The target is a CBM6 domain-containing protein from Micromonospora.

Target sequence: MVTSYEAESAANGLDNIRIFTCSGCSGQQKVGNIGRGMGTLRFNGVTARTGGSATVTIAYVNGESPRVGQVSVNGGPAITLTFPGTGGWSSVGTMVVTVALRPGPNTLTMFNPYSAAPDFDKITVSVR

Starting binder sequence: DDDDDDRWVFKFTIPLDDDDPERRVRVRVIIVALDDGNRFEALVRFEDGSVRVFELTIDADLAEDDVEAFRAAVRRRLARRLRRARAR

The two are predicted to dock like this:
């Protein structure tokens, strides 16, 4: 099962963020202003029928030097990821992470209490 | 230039009544600049799903330079607008 979730979806927890036009992004939009203890993005309703190990492909944009993003699954401990530059603020890159999901709906929260995280386009979740 | 058609999304808890601090609303607000000046449109979504739209005047430099101050200014203006609407 492979499902995509757009970052700018009204279903998501969008707290103190900015939605940018992004010509290279899915839906021509991305979510930014994440980090520095301020903007956060929570993907809601990430659904796994049976749960277990899932591969999450994060589509992101980072027009400068590497940025750090934290990812929390279901409010759990943060997974720290370093997001390399993508070559421009409209250039989408991908980052892959493996997480454990519960059966039914899950949340994935993108944040950084200390520094700026990248902008996010969408996630694609593959559950075995 | 990445601020074309850009918008901010904030969540607020706004008190509706000075005499009853428990009367408050939670809102999700989408803010869009109306021009390259100080005019913004705030689309306010309430918990019951209803939507109201307000035009706000806020120093545009805050939106780019001091997001916390911008957010506070949006909240303050909306609080005044929502209280006036209730009083009518």
């Amino acid at each position: 099962m492979v499902t995509s979730y757009e970052a700018e979806s009204a279903a998501n927890g969008l707290d103190n963020i900015r939605i940018f036009t992004c010509s290279g992004c899915s839906g021509q939009q991305k979510v930014g202003n994440i980090g520095r203890g301020m903007g956060t993005l929570r993907f809601n309703g990430v659904t796994a029928r049976t749960g277990g190990s899932a591969t999450v492909t994060i589509a992101y944009v980072n027009g400068e030097s590497p940025r750090v993003g934290q990812v929390s699954v279901n409010g759990g401990p943060a997974i720290t990821l370093t997001f390399p530059g993508t070559g421009g603020w409209s250039s989408v890159g991908t980052m892959v992470v493996t997480v454990a999901l519960r059966p039914g709906p899950n949340t994935l929260t993108m944040f950084n209490p200390y520094s700026a995280a990248p902008d996010f386009d969408k996630i694609t979740v593959s559950v075995r | 230039d990445d601020d074309d058609d850009d918008r901010w999304v904030f969540k607020f808890t706004i008190p509706l009544d000075d005499d009853d601090p428990e009367r408050r609303v939670r809102v999700r607000v989408i803010i869009v600049a109306l021009d390259d000046g100080n005019r913004f449109e705030a689309l306010v979504r309430f918990e019951d799903g209803s939507v109201r739209v307000f035009e706000l005047t806020i120093d545009a430099d805050l939106a780019e330079d001091d997001v916390e101050a911008f957010r506070a200014a949006v909240r303050r203006r909306l609080a005044r607008r929502l209280r006036r609407a209730r009083a009518r």

Every structure and binding outcome described here is a computational prediction, not a measurement.

## Design 1: D6→F

Problem. The binder's loop residue D6 forms a salt bridge with target R18, lies against R18 and F20, and hydrogen-bonds to the backbone of T21. What does D6→F do?

Solution. Computed binding goes down, and the starting design remains the running best. The variant has no reliable placement on the target. Phenylalanine can supply neither the charge nor the side-chain hydrogen bond, which may explain the loss.

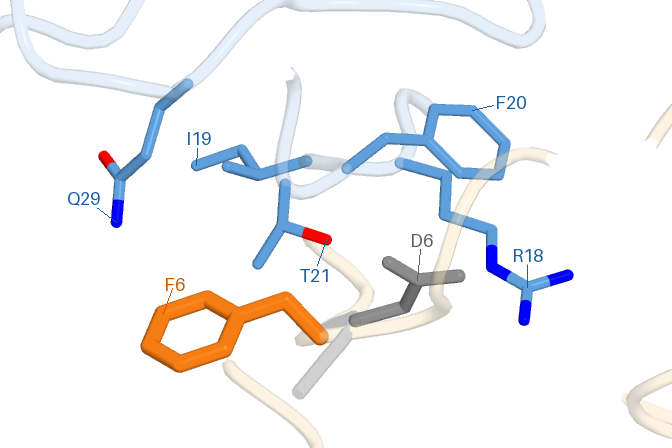
D6→F near target R18, F20 and T21, with the old side chain gray, the new one orange and target residues blue. In every panel, a dashed line is a polar contact in that particular model; the text counts only contacts that most of the models share.

## Design 2: D6→N/R7→P

Problem. Next to binder D6, R7 in the first strand pairs its backbone with target I19, rests against that residue and hydrogen-bonds to Q29. How does D6→N/R7→P fare?

Solution. It underperforms in silico and is dropped. The predicted pose is uncertain. Asparagine lacks the charge that attracts target R18, and proline lacks the backbone NH used in strand pairing, so either could be responsible.

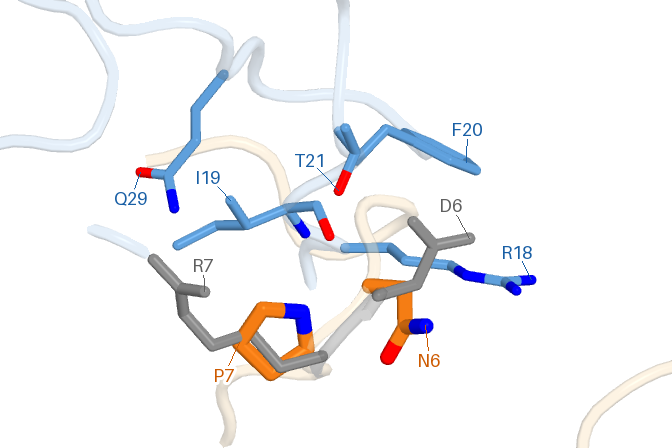
D6→N/R7→P laid onto the earlier design's pose, near target R18, I19 and Q29.

## Design 3: D6→F/E64→Q

Problem. Like D6, the binder's E64, in the first helix, makes a salt bridge with target R18. What follows from D6→F/E64→Q?

Solution. Computed binding falls, so the running best stands. No dependable pose emerges. Both acidic partners of target R18 are gone, but D6→F already lost on its own, so little can be learned about E64→Q.

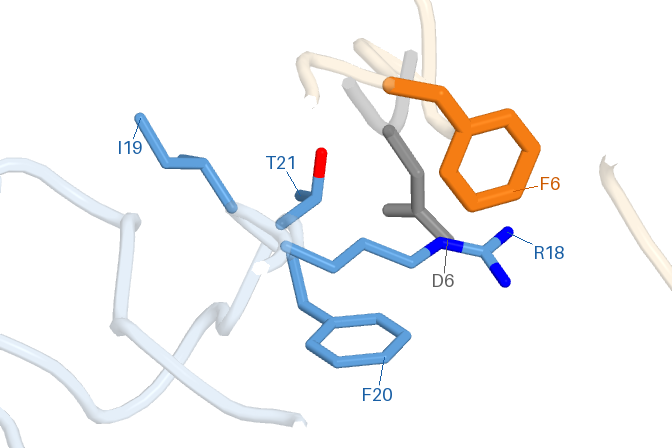
D6→F beside target R18, I19, F20 and T21.

## Design 4: K11→A/E64→M

Problem. Binder K11, in the first strand, forms a salt bridge with target D15 but also sits near the like-charged R42. Binder E64 pairs with target R18. What is the effect of K11→A/E64→M?

Solution. This design underperforms in silico and is set aside. Its position on the target is unresolved. Giving up the salt bridges probably outweighs any relief from repulsion, though the two mutations cannot be judged separately.

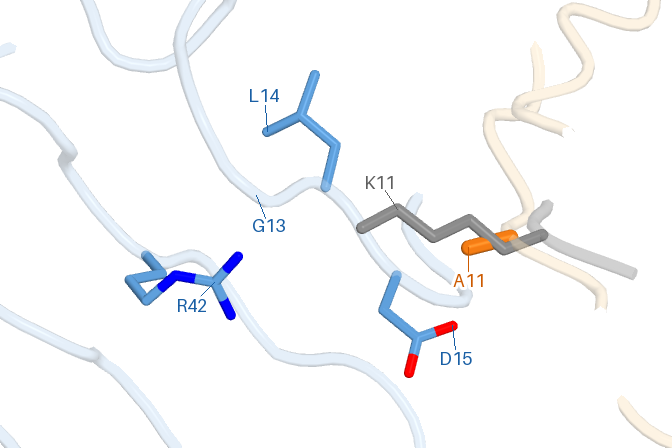
K11→A near target D15 and R42.

## Design 5: D3→T

Problem. D3, in the binder's N-terminal loop, only grazes target R18. Does D3→T change anything?

Solution. Computed binding is about the same, and the mutation is not kept. Threonine makes equally faint contact with target R18, suggesting that this position contributes little.

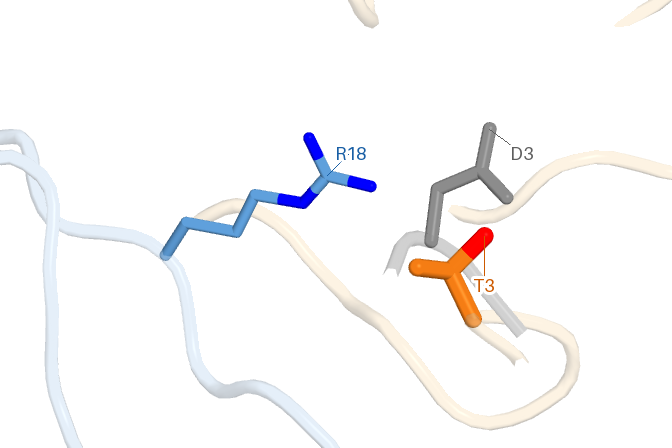
D3→T near target R18.

## Design 6: D5→G

Problem. In the same binder loop, D5 is in marginal contact with target T21. How does D5→G compare?

Solution. It outperforms the starting design in silico and becomes the running best. The glycine brushes target R18, I19 and F20, while binder V67 gains packing against target N33. Glycine may let the loop settle more easily, or help by thinning a crowded run of negative charges.

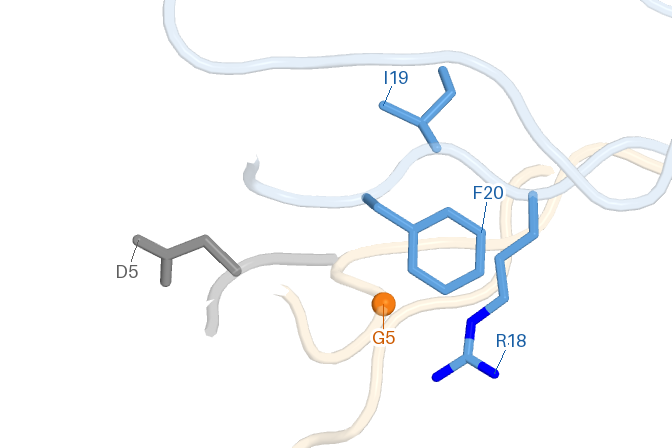
D5→G near target R18, I19 and F20, with the old binder laid onto the new pose.

## Design 7: R7→Q

Problem. Binder R7 lies against target I19 and shares backbone hydrogen bonding with it. What happens with R7→Q?

Solution. Computed binding goes down, and R7 stays. The variant cannot be placed with confidence. Glutamine can make the same backbone bonds, so the cause may be that its smaller, polar side chain covers target I19 less well.

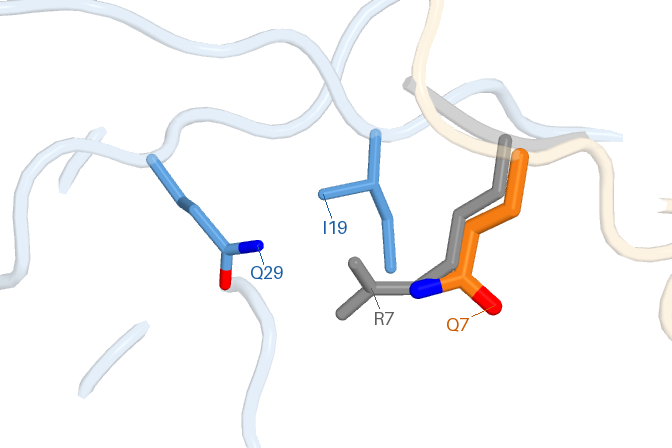
R7→Q beside target I19 and Q29.

## Design 8: V67→P

Problem. V67, at the start of the binder's second helix, packs against N33 in a target loop. What does V67→P bring?

Solution. Computed binding goes up, making this the running best. The proline only skims target N33 and M38. Elsewhere, binder W8 gains packing on target N33, binder R28 forms a salt bridge with target D15, and binder A63 makes a backbone hydrogen bond to target R18. Binder D6 loses its bond to the target's T21 backbone. Proline often suits a helix's first turn, and here it may help position the surrounding residues.

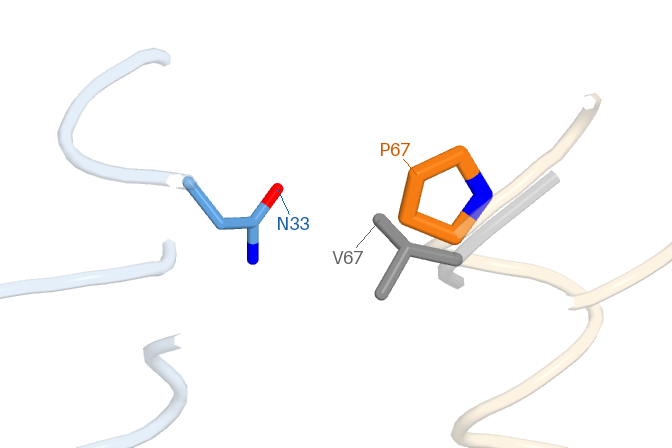
V67→P next to target N33.

## Design 9: D6→I/F10→I

Problem. Binder D6 now pairs its backbone with target I19, lies against F20 and hydrogen-bonds to Q29. Binder F10, in the first strand, rests on target N16. How does D6→I/F10→I perform?

Solution. It underperforms by a wide margin in silico and is discarded. There is no trustworthy pose to inspect. The result fits the earlier losses on replacing binder D6, but F10→I may contribute too.

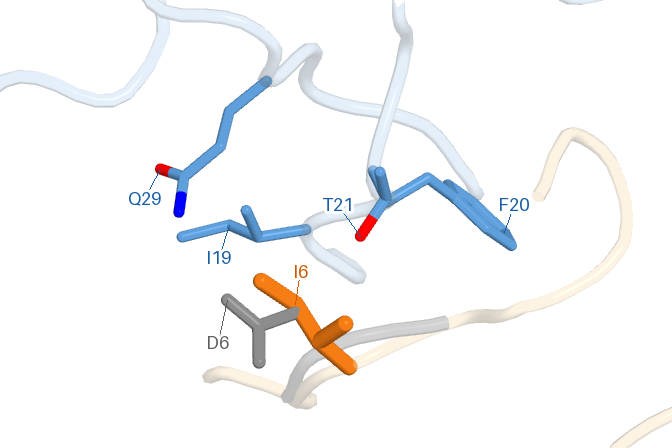
D6→I near target I19, F20, T21 and Q29.

## Design 10: V9→I

Problem. In the binder's first strand, V9 packs against target L14 and I17 and forms backbone hydrogen bonds with N16 and I17. What does V9→I do?

Solution. The design outperforms in silico and takes over as the running best. Isoleucine keeps the same partners. Its extra carbon probably fills this hydrophobic patch better while retaining the β-branching that favors a strand.

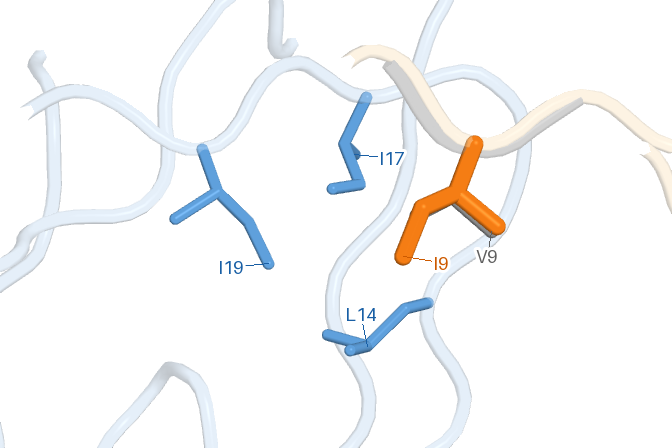
V9→I beside target L14, I17 and I19.

## Design 11: I9→L/R71→V

Problem. Binder I9 sits on target L14 and I17. Binder R71, in the second helix, hydrogen-bonds to target N16 and packs against N16 and M38. What comes of I9→L/R71→V?

Solution. Computed binding declines, and neither mutation is kept. Leucine preserves the contacts of I9 and also reaches target I19, whereas valine loses N16 and scarcely meets M38. Losing the arginine's reach and hydrogen bond is a plausible cause, although leucine's lower strand preference could also matter.

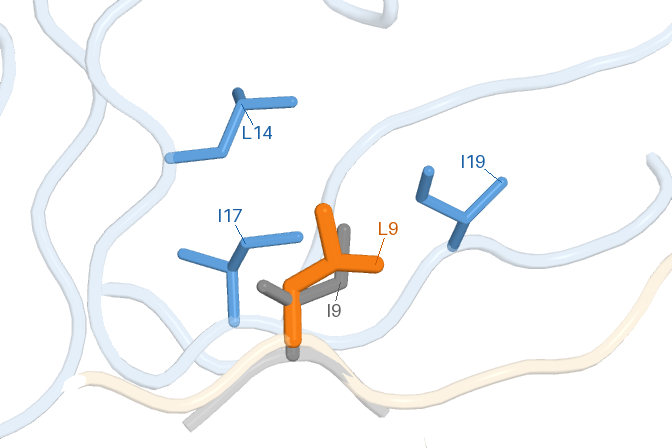
I9→L beside target L14, I17 and I19.

## Design 12: P67→L

Problem. Binder P67 makes only light contact with target N33 and M38. How does P67→L fare?

Solution. It underperforms in silico, so proline stays. Leucine packs against both target residues, and the contacts alone therefore do not explain the drop. Proline's effect on the binder's backbone may be worth more than the added packing.

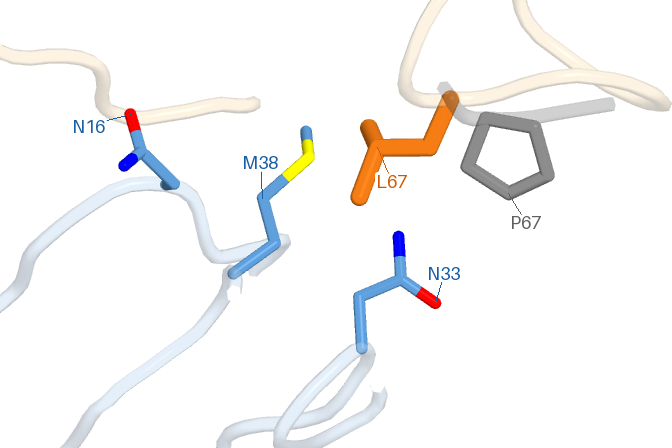
P67→L near target N16, N33 and M38.

## Design 13: D6→F/P67→V

Problem. In the running best, binder D6 forms a salt bridge with target R18, and binder P67 lightly touches target N33 and M38. What is the result of D6→F/P67→V?

Solution. Computed binding drops sharply, and the pair is rejected. Phenylalanine pairs its backbone with target I19 and packs on I19, F20, T21 and Q29, while valine packs on N33 and M38. Binder D4 gains backbone pairing with target T21, and binder D3 forms a salt bridge with target K30 but approaches the like-charged D119. These additions apparently cannot make up for losing the aspartate and the proline, each already favored in a single-mutation comparison.

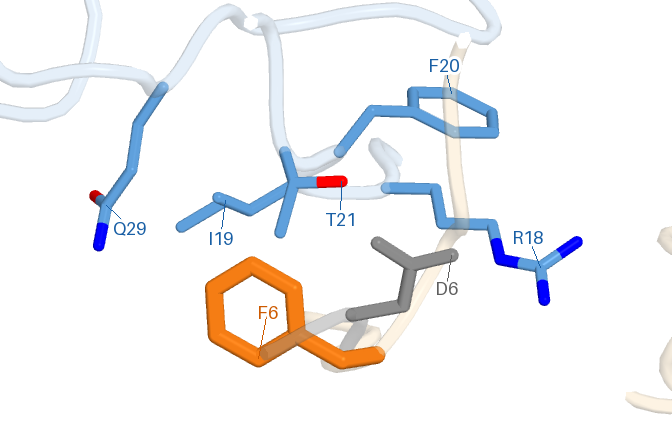
D6→F among target R18, I19, F20, T21 and Q29.

## Design 14: D3→E/R71→I

Problem. Binder D3 now grazes target T21, while binder R71 hydrogen-bonds to target N16 and lies against N16 and M38. What does D3→E/R71→I do?

Solution. The running best holds, as this design underperforms in silico. Glutamate brushes target R18, F20 and W89, and isoleucine has only faint contact with N16, N33 and M38. Binder I9 gains packing on target I19, but binder D6 loses its salt bridge with target R18. That loss and the missing bond to target N16 are likely costs, though neither mutation is tested alone.

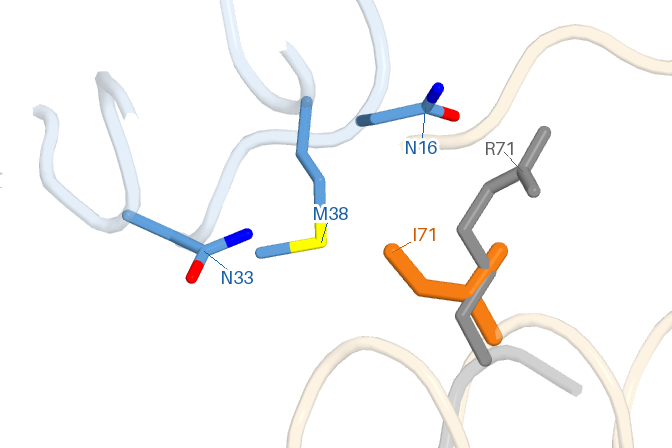
R71→I near target N16, N33 and M38.

## Design 15: R7→Y

Problem. Binder R7 still pairs its backbone with target I19 and packs against it. How does R7→Y compare?

Solution. Computed binding is essentially unchanged, and R7 is retained. Tyrosine reproduces both interactions. Taken with the glutamine result, this suggests that a large side chain covering target I19 matters more than positive charge.

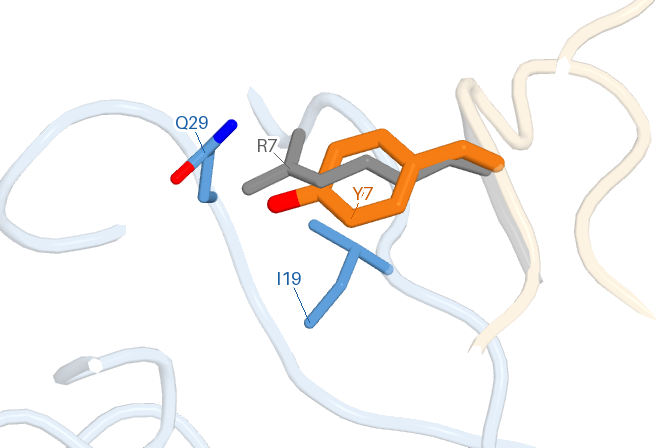
R7→Y beside target I19 and Q29.

## Design 16: W8→F/F10→L

Problem. In the binder's first strand, W8 rests on target R18 and F10 on target N16. What follows from W8→F/F10→L?

Solution. Computed binding rises, and both mutations enter the running best. Each new residue keeps its predecessor's partner, and binder P67 now packs on target N33. The smaller side chains may let the helix sit closer, but the credit cannot be assigned to either one.

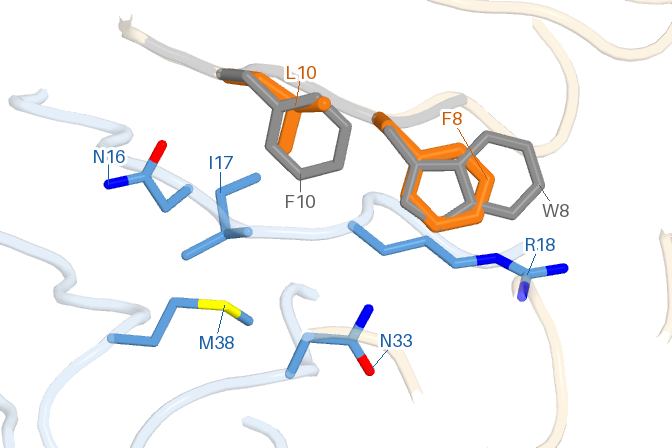
W8→F/F10→L near target N16, R18 and N33.

## Design 17: F12→L/E68→I

Problem. Binder F12, in the first strand, has no consistent contact with the target. Binder E68, in the second helix, packs against target M38. How does F12→L/E68→I perform?

Solution. It outperforms the running best in silico, and both mutations are kept. L12 likewise makes no lasting contact, while I68 packs on target R36 as well as M38. Binder R28 regains a salt bridge with target D15, and binder K11 stops packing against that residue. Isoleucine plausibly suits the methionine and the arginine's hydrocarbon stem, but F12→L could also help through the binder's own fold.

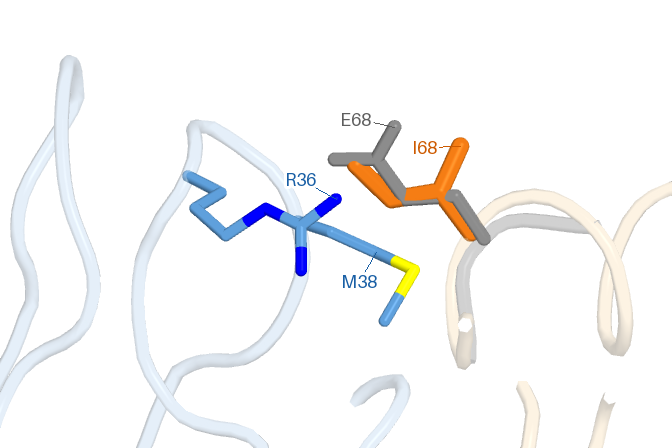
E68→I beside target R36 and M38.

## What the target favors

The best design overall carries D5→G/W8→F/V9→I/F10→L/F12→L/V67→P/E68→I. It far outperforms the starting design in silico, and its interface is predicted with confidence.

Final binder sequence: DDDDGDRFILKLTIPLDDDDPERRVRVRVIIVALDDGNRFEALVRFEDGSVRVFELTIDADLAEDDPIAFRAAVRRRLARRLRRARAR

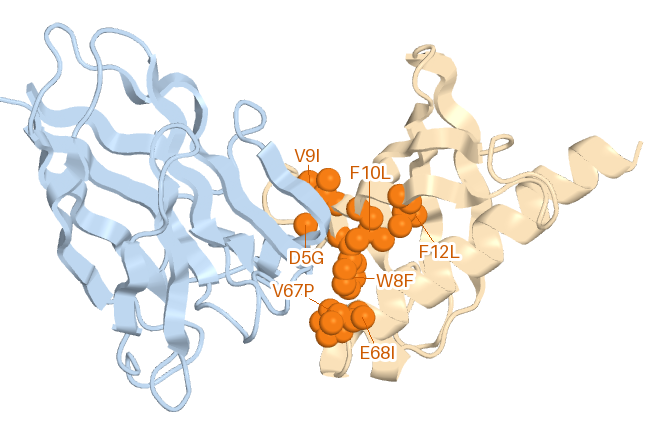
The whole final complex, with the target pale blue, the binder pale orange and the side chains that differ from the start as orange spheres.

The predictions favor a binder strand that pairs, through the backbones of positions 7 and 9, with target N16, I17 and I19. Position 7 suits a large side chain over target I19, either arginine or tyrosine. Position 9 suits isoleucine against target L14 and I17. Phenylalanine at 8 and leucine at 10, favored as a pair, cover target R18 and N16.

Around that strand, the favored design matches the target's charges. Binder D6 and E64 pair with target R18, binder K11 and R28 with target D15, and binder D66 with target R36. Of these, only D6 has support from a single mutation. The binder's loop is better with glycine at 5. In its second helix, the predictions favor proline at 67 beside target N33, isoleucine at 68 over target R36 and M38 (introduced together with leucine at 12), and arginine at 71 reaching target N16.

The predictions argue against replacing binder D6 with an uncharged residue, putting glutamine at 7, or exchanging P67 for leucine or valine. Designs that shorten R71, put proline at 7, or remove the charges of K11 and E64 also do worse, though only combined mutations test these. Extra hydrophobic contact is not enough to raise computed binding when it costs a charge pair or a well-placed proline.